User: What is the target, and where does this antibody Fv sit on it?
Target: MIQEVDLQRAKELIGEGIPIVDVREQRDYDSAHVPGAVHIPLNDILMDTSILPEGDILFVCNVGVTSRVASEMALAAGRANVYNMSDGTKGWVAEGNPVDSA
Starting Fv: VH: QVQLVESGGGVVQPGGSLRLSCAASGFTFSSYFMHWVRQVPGKGLEWVAIIWDDGISKYYADSVQGRFTISRDNSKKTLFLRMNSLRAEDTAVYYCAKSDPIDLGFDYWGQGTLVTVSS VL: DIQMTQSPSTLSASVGDRVTITCRASQGVSIFLAWYQQKPGKAPKLLIYKASNLQSGVPSRFSGSGSGTEFTLTITSLQPEDFATYYCQQAEDGFTFGQGTKVEIK

Reply: It is a rhodanese-like domain-containing protein from a Chloroflexota bacterium. The site combines a largely hydrophobic stretch, V63 to V69, with L42 and charged residues including E4, E25, D28, R68, E72 and K90. All structures and binding changes here are computed by a model, not measured. H: and L: mark the antibody's heavy and light chains, numbered sequentially, and target residues have no prefix.

User: What does L:G94->I do in CDR-L3?

Reply: Predicted binding is weaker. Isoleucine packs against V63, which glycine only grazes, but L:F32 loses T66. The added bulk may shift neighbouring residues, and the starting Fv remains the working design.

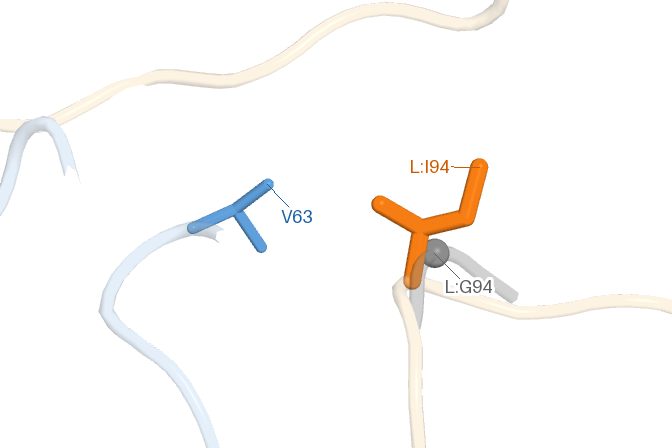
L:G94->I beside V63, with the old side chain gray, the new one orange and target residues blue. Here and below, any dashes link polar atoms that lie close in one sampled model; some don't hold up in repeat predictions, and the text doesn't count them.

User: What about H:D53->E + H:L104->Q?

Reply: This ranks far lower. Glutamate keeps the CDR-H2 salt bridge to R68 and escapes the like charge of E4. In CDR-H3, however, glutamine retains only V65 of leucine's V65 and V69 contacts, and H:W52 loses V63. A polar amide may suit these valines poorly, though neither replacement is tested alone.

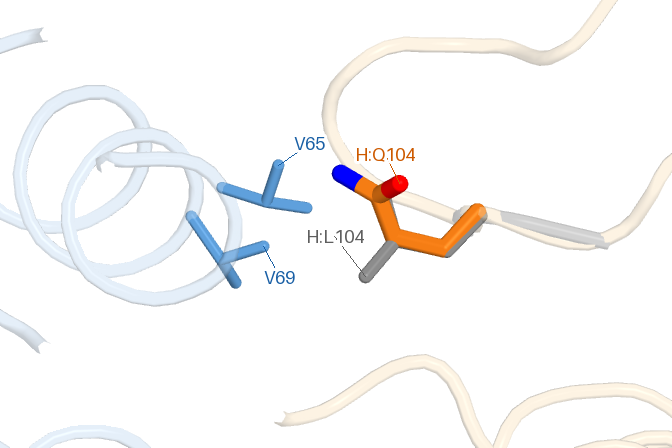
H:L104->Q with V65 and V69.

User: And L:S30->H, in CDR-L1?

Reply: Predicted binding is essentially unchanged. Serine skims E25 and N43, whereas histidine lies against both, plus R24 and L42, and adds a backbone hydrogen bond with E25. H:L104 loses V69, perhaps offsetting that. The replacement is not kept.

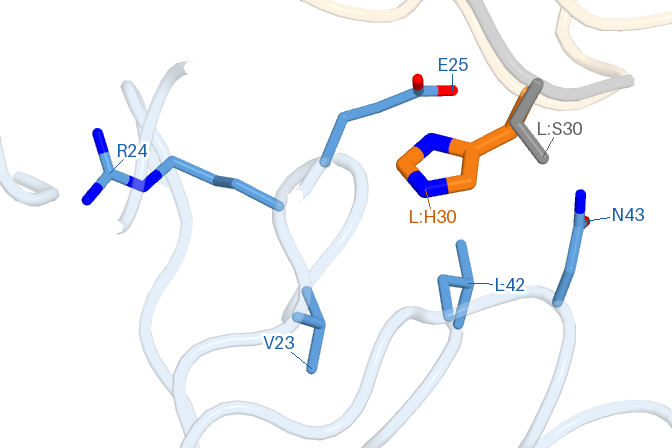
L:S30->H among R24, E25, L42 and N43.

User: How does H:L104->P + L:E92->A fare?

Reply: By the model, it is less likely to bind. Alanine removes a CDR-L3 charge near E25 but scarcely reaches the target, while proline gives up leucine's packing on V65 and V69. The lost hydrophobic cover may outweigh any electrostatic relief.

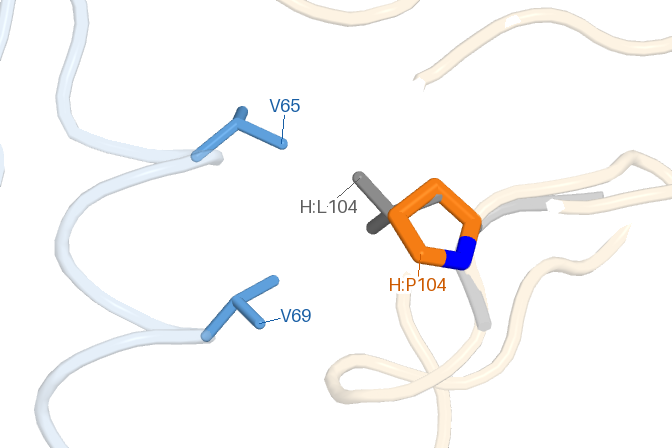
H:L104->P with V65 and V69.

User: What happens with L:S30->Y + L:G94->A?

Reply: The pair ranks lower. Tyrosine hydrogen-bonds to the backbone from V23 to E25 and rests on E25, L42 and N43. Alanine makes no lasting contact, and H:L104 again loses V69. Extra contacts at L:30 do not ensure a better prediction.

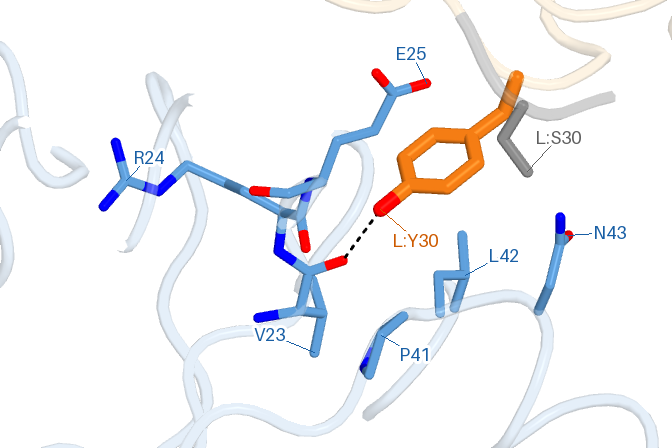
L:S30->Y near V23, R24, E25, L42 and N43.

User: And H:P101->L + H:I102->L, in CDR-H3?

Reply: Predicted binding is stronger, making this the working design. H:L101 only brushes R68, where proline packs, and H:L102 meets E72 as isoleucine does. The new contacts are in the light chain: L:Q27 hydrogen-bonds to D28, L:I31 meets N43, and L:F32 trades T66 for L46. The altered loop may let the whole Fv settle differently.

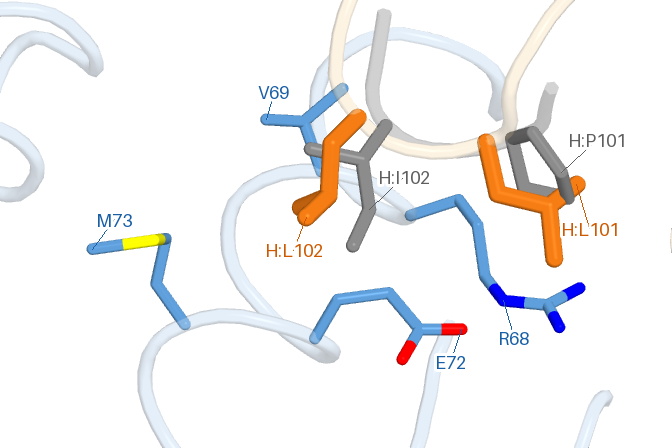
H:P101->L + H:I102->L facing R68, V69, E72 and M73.

User: What does H:L102->F + L:G94->I give?

Reply: It ranks about level, so the working design stands. Phenylalanine extends from E72 to M73, and isoleucine again packs on V63, but L:F95 loses V65. Gains and losses may cancel.

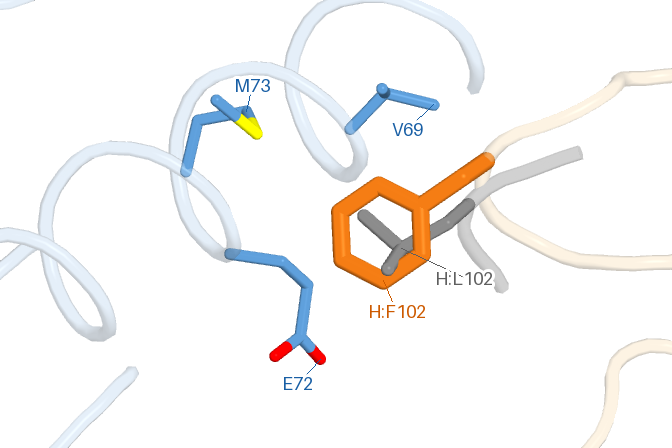
H:L102->F with V69, E72 and M73.

User: What about H:L102->I alone?

Reply: Predicted binding is reduced. Both isomers pack on E72, so the contacts do not explain it; isoleucine's branch next to the backbone may fit the loop less well. This reversal does show that leucine matters here when H:L101 is present.

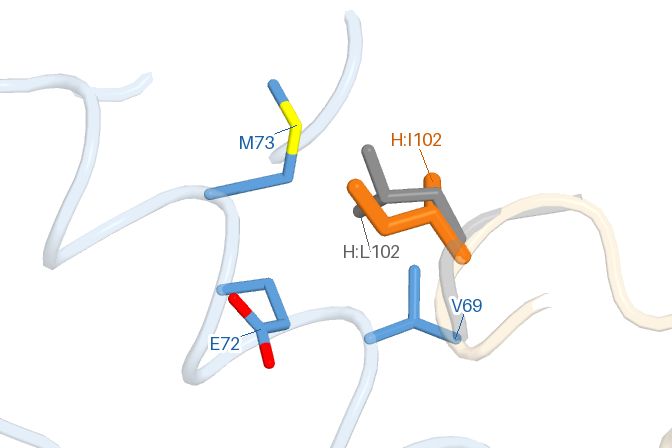
H:L102->I with V69, E72 and M73.

User: And H:W52->T, in CDR-H2?

Reply: Predicted binding is much weaker. Tryptophan hydrogen-bonds to E4 and spreads over E4, G64 and V65, while threonine holds none of them. H:S57 also loses its hydrogen bond to S86, and CDR-H3 contacts shift. The broad indole ring appears to anchor this side of the interface.

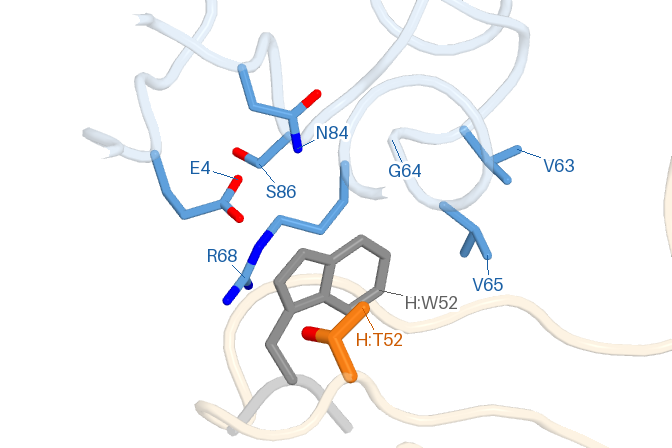
H:W52->T with E4, G64, V65 and S86.

User: How does L:E92->Y do?

Reply: It ranks higher and becomes the working design. Glutamate sits near two like charges, E25 and D28. Tyrosine removes that repulsion, packs on R24 and E25, and hydrogen-bonds to D28 and the E25 backbone. A neutral ring with a hydroxyl seems well suited to this acidic patch.

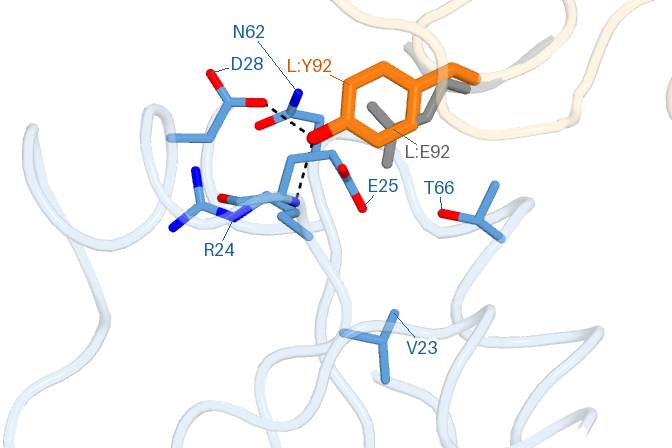
L:E92->Y beside R24, E25 and D28.

User: What follows from L:G28->I + L:Y92->I?

Reply: The model makes this much less likely to bind. L:I28 reaches E25 from CDR-L1, where glycine just grazes R27, but L:I92 loses tyrosine's packing and hydrogen bonds. Hydrophobic bulk seems a poor substitute, though replacing the flexible glycine could also contribute.

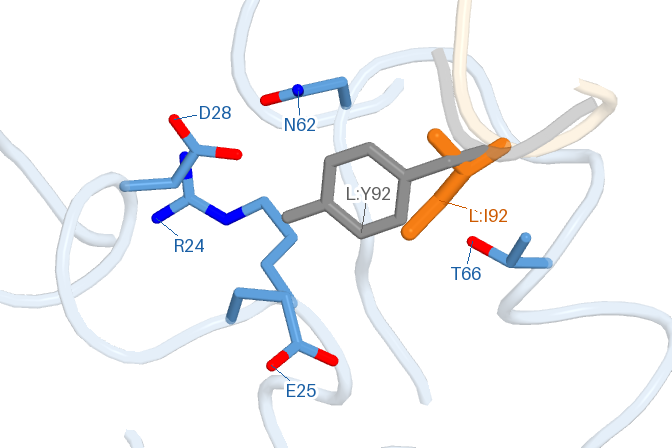
L:Y92->I near R24, E25 and D28.

User: And H:I50->N + H:Y59->Q, in CDR-H2?

Reply: That ranks far lower. Asparagine loses isoleucine's light touch on V65, and glutamine only skims V63, where tyrosine packs. H:F33 also loses R68, and H:W52 its hydrogen bond to E4. Two polar amides probably make a poor cover for the valines.

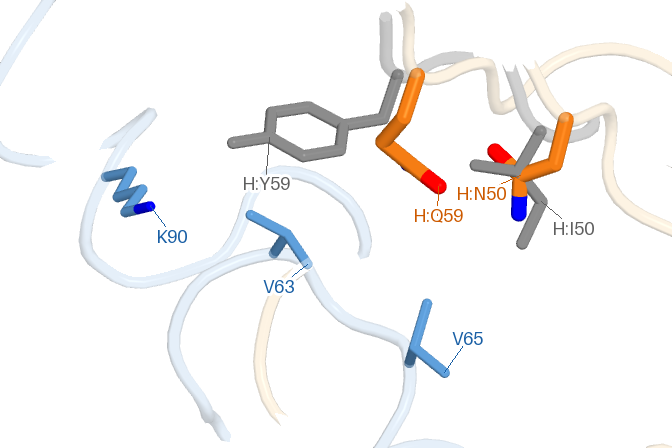
H:I50->N + H:Y59->Q with V63, V65 and K90.

User: What about H:L101->F + L:Y92->E?

Reply: Predicted binding is reduced. Phenylalanine adds R68 to leucine's contact with E72, but glutamate forfeits tyrosine's hydrogen bonds and puts a negative charge near D28. CDR-L1 also loses packing on N43 and L46. Either replacement could be responsible.

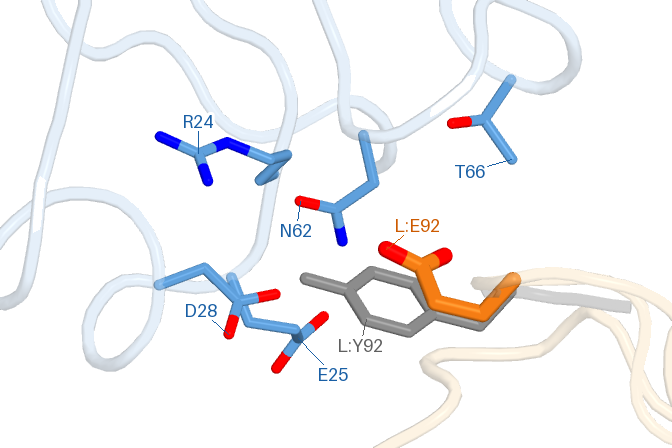
L:Y92->E near R24, E25 and D28.

User: What comes of H:S99->F + H:F106->M, in CDR-H3?

Reply: Predicted binding is improved, and both join the working design. Serine has no stable contact, whereas phenylalanine packs on V65, which H:L104 now leaves. H:L101 gains V69. Neither residue at H:106 holds the target, so any effect there is presumably indirect. The ring on V65 is a plausible cause, but is not tested separately.

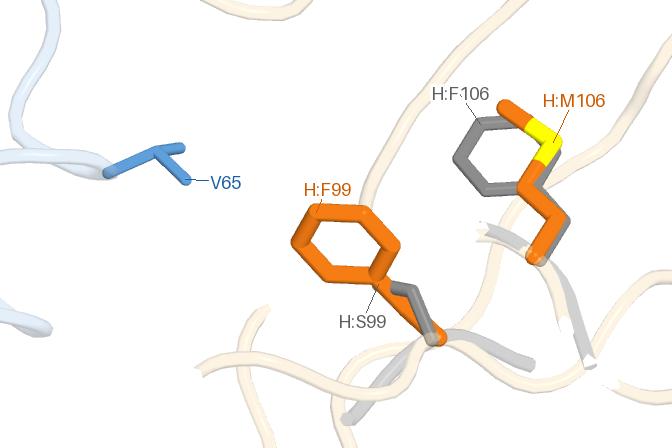
H:S99->F + H:F106->M with V65.

User: And H:Y59->R + L:D93->Q?

Reply: This ranks lower. Arginine exchanges tyrosine's packing on V63 for backbone hydrogen bonds to V63 and S86 and a salt bridge to D87. In CDR-L3, glutamine keeps the hydrogen bond to N62 but lacks aspartate's salt bridge to K90. The new polar contacts apparently do not repay those losses.

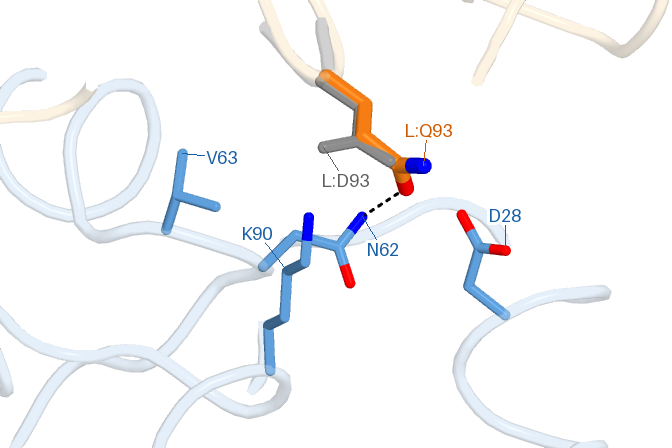
L:D93->Q with D28, N62, V63 and K90.

User: What does L:Y92->E do alone?

Reply: Predicted binding stays about the same, and tyrosine is retained. Glutamate is near the charges of E25 and D28, yet keeps the packing and backbone hydrogen bond at E25, while L:Q27 picks up D28. Tyrosine's earlier advantage therefore seems to depend on the rest of the design.

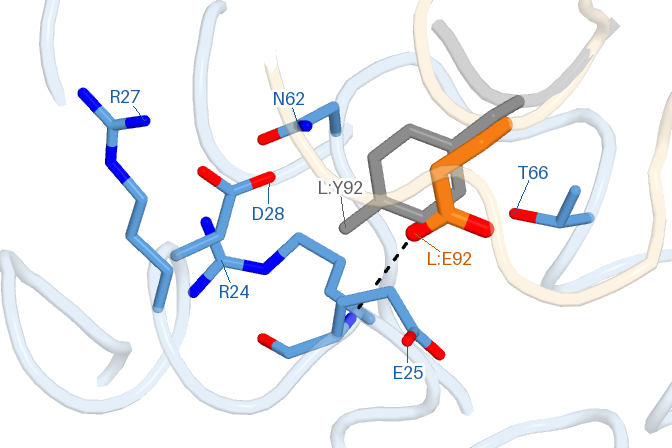
L:Y92->E beside R24, E25, R27 and D28.

User: How about H:D54->T + H:L104->Y?

Reply: By the model, binding is less likely. Threonine drops aspartate's faint CDR-H2 contact with E4. Tyrosine covers V65 and T66 as well as leucine's V69, but H:F99 loses V65 and H:L102 loses E72. The larger ring may crowd its neighbours.

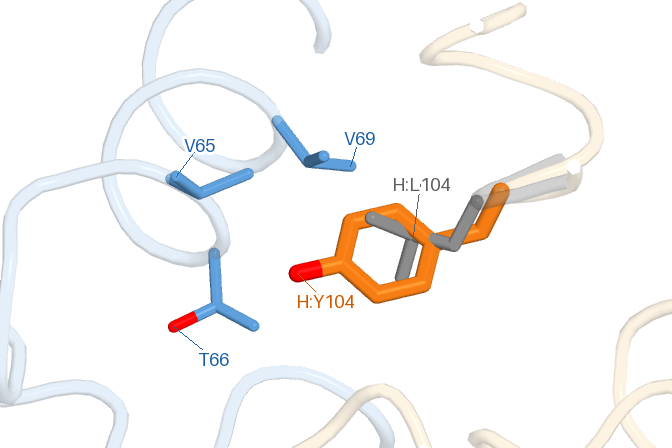
H:L104->Y with V65, T66 and V69.

User: And H:F33->V + H:F99->R?

Reply: Predicted binding is far weaker. Valine in CDR-H1 loses phenylalanine's packing on R68, and arginine abandons V65, barely reaching V69. H:W52 also leaves E4 and G64. Removing both rings and adding a charge near the valines probably disrupts the centre of the interface.

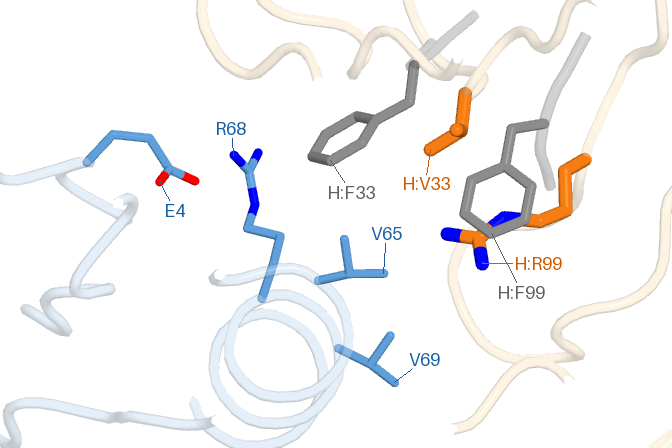
H:F33->V + H:F99->R with E4, V65, R68 and V69.

User: Which design is best overall?

Reply: The one carrying H:S99->F + H:P101->L + H:I102->L + H:F106->M + L:E92->Y. It ranks far higher than the start and its predicted interface is confident, though real binding is unknown.
Final Fv: VH: QVQLVESGGGVVQPGGSLRLSCAASGFTFSSYFMHWVRQVPGKGLEWVAIIWDDGISKYYADSVQGRFTISRDNSKKTLFLRMNSLRAEDTAVYYCAKFDLLDLGMDYWGQGTLVTVSS VL: DIQMTQSPSTLSASVGDRVTITCRASQGVSIFLAWYQQKPGKAPKLLIYKASNLQSGVPSRFSGSGSGTEFTLTITSLQPEDFATYYCQQAYDGFTFGQGTKVEIK

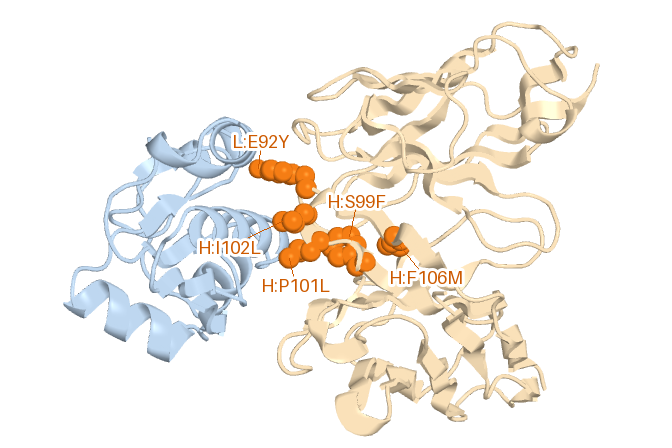
The final complex, with the target pale blue, the binder pale orange and side chains that differ from the start as orange spheres.

User: So what does this target want from a binder?

Reply: The predictions favor aromatic and hydrophobic cover from V63 to V69. H:W52, which spans E4, G64 and V65, has the clearest individual support. Around it, H:Y59 covers V63, H:F99 and L:F95 cover V65, and H:F33 meets R68, although evidence for these comes from paired replacements or contacts alone. Leucines at H:101, H:102 and H:104 line R68, V69 and E72, with leucine preferred over isoleucine at H:102.

At the edges, the favored design pairs H:D53 with R68 and L:D93 with K90, and rests L:F32 on L42, N43 and L46. L:92 suits a side chain that can hydrogen-bond near E25: tyrosine is favored, though glutamate ranks level in the final background.

The predictions argue against shrinking H:W52 and, less directly, against putting polar side chains on the valines or replacing H:L104. Added bulk at L:30 or L:94 brings no predicted gain, so a new contact is best judged alongside whatever it displaces.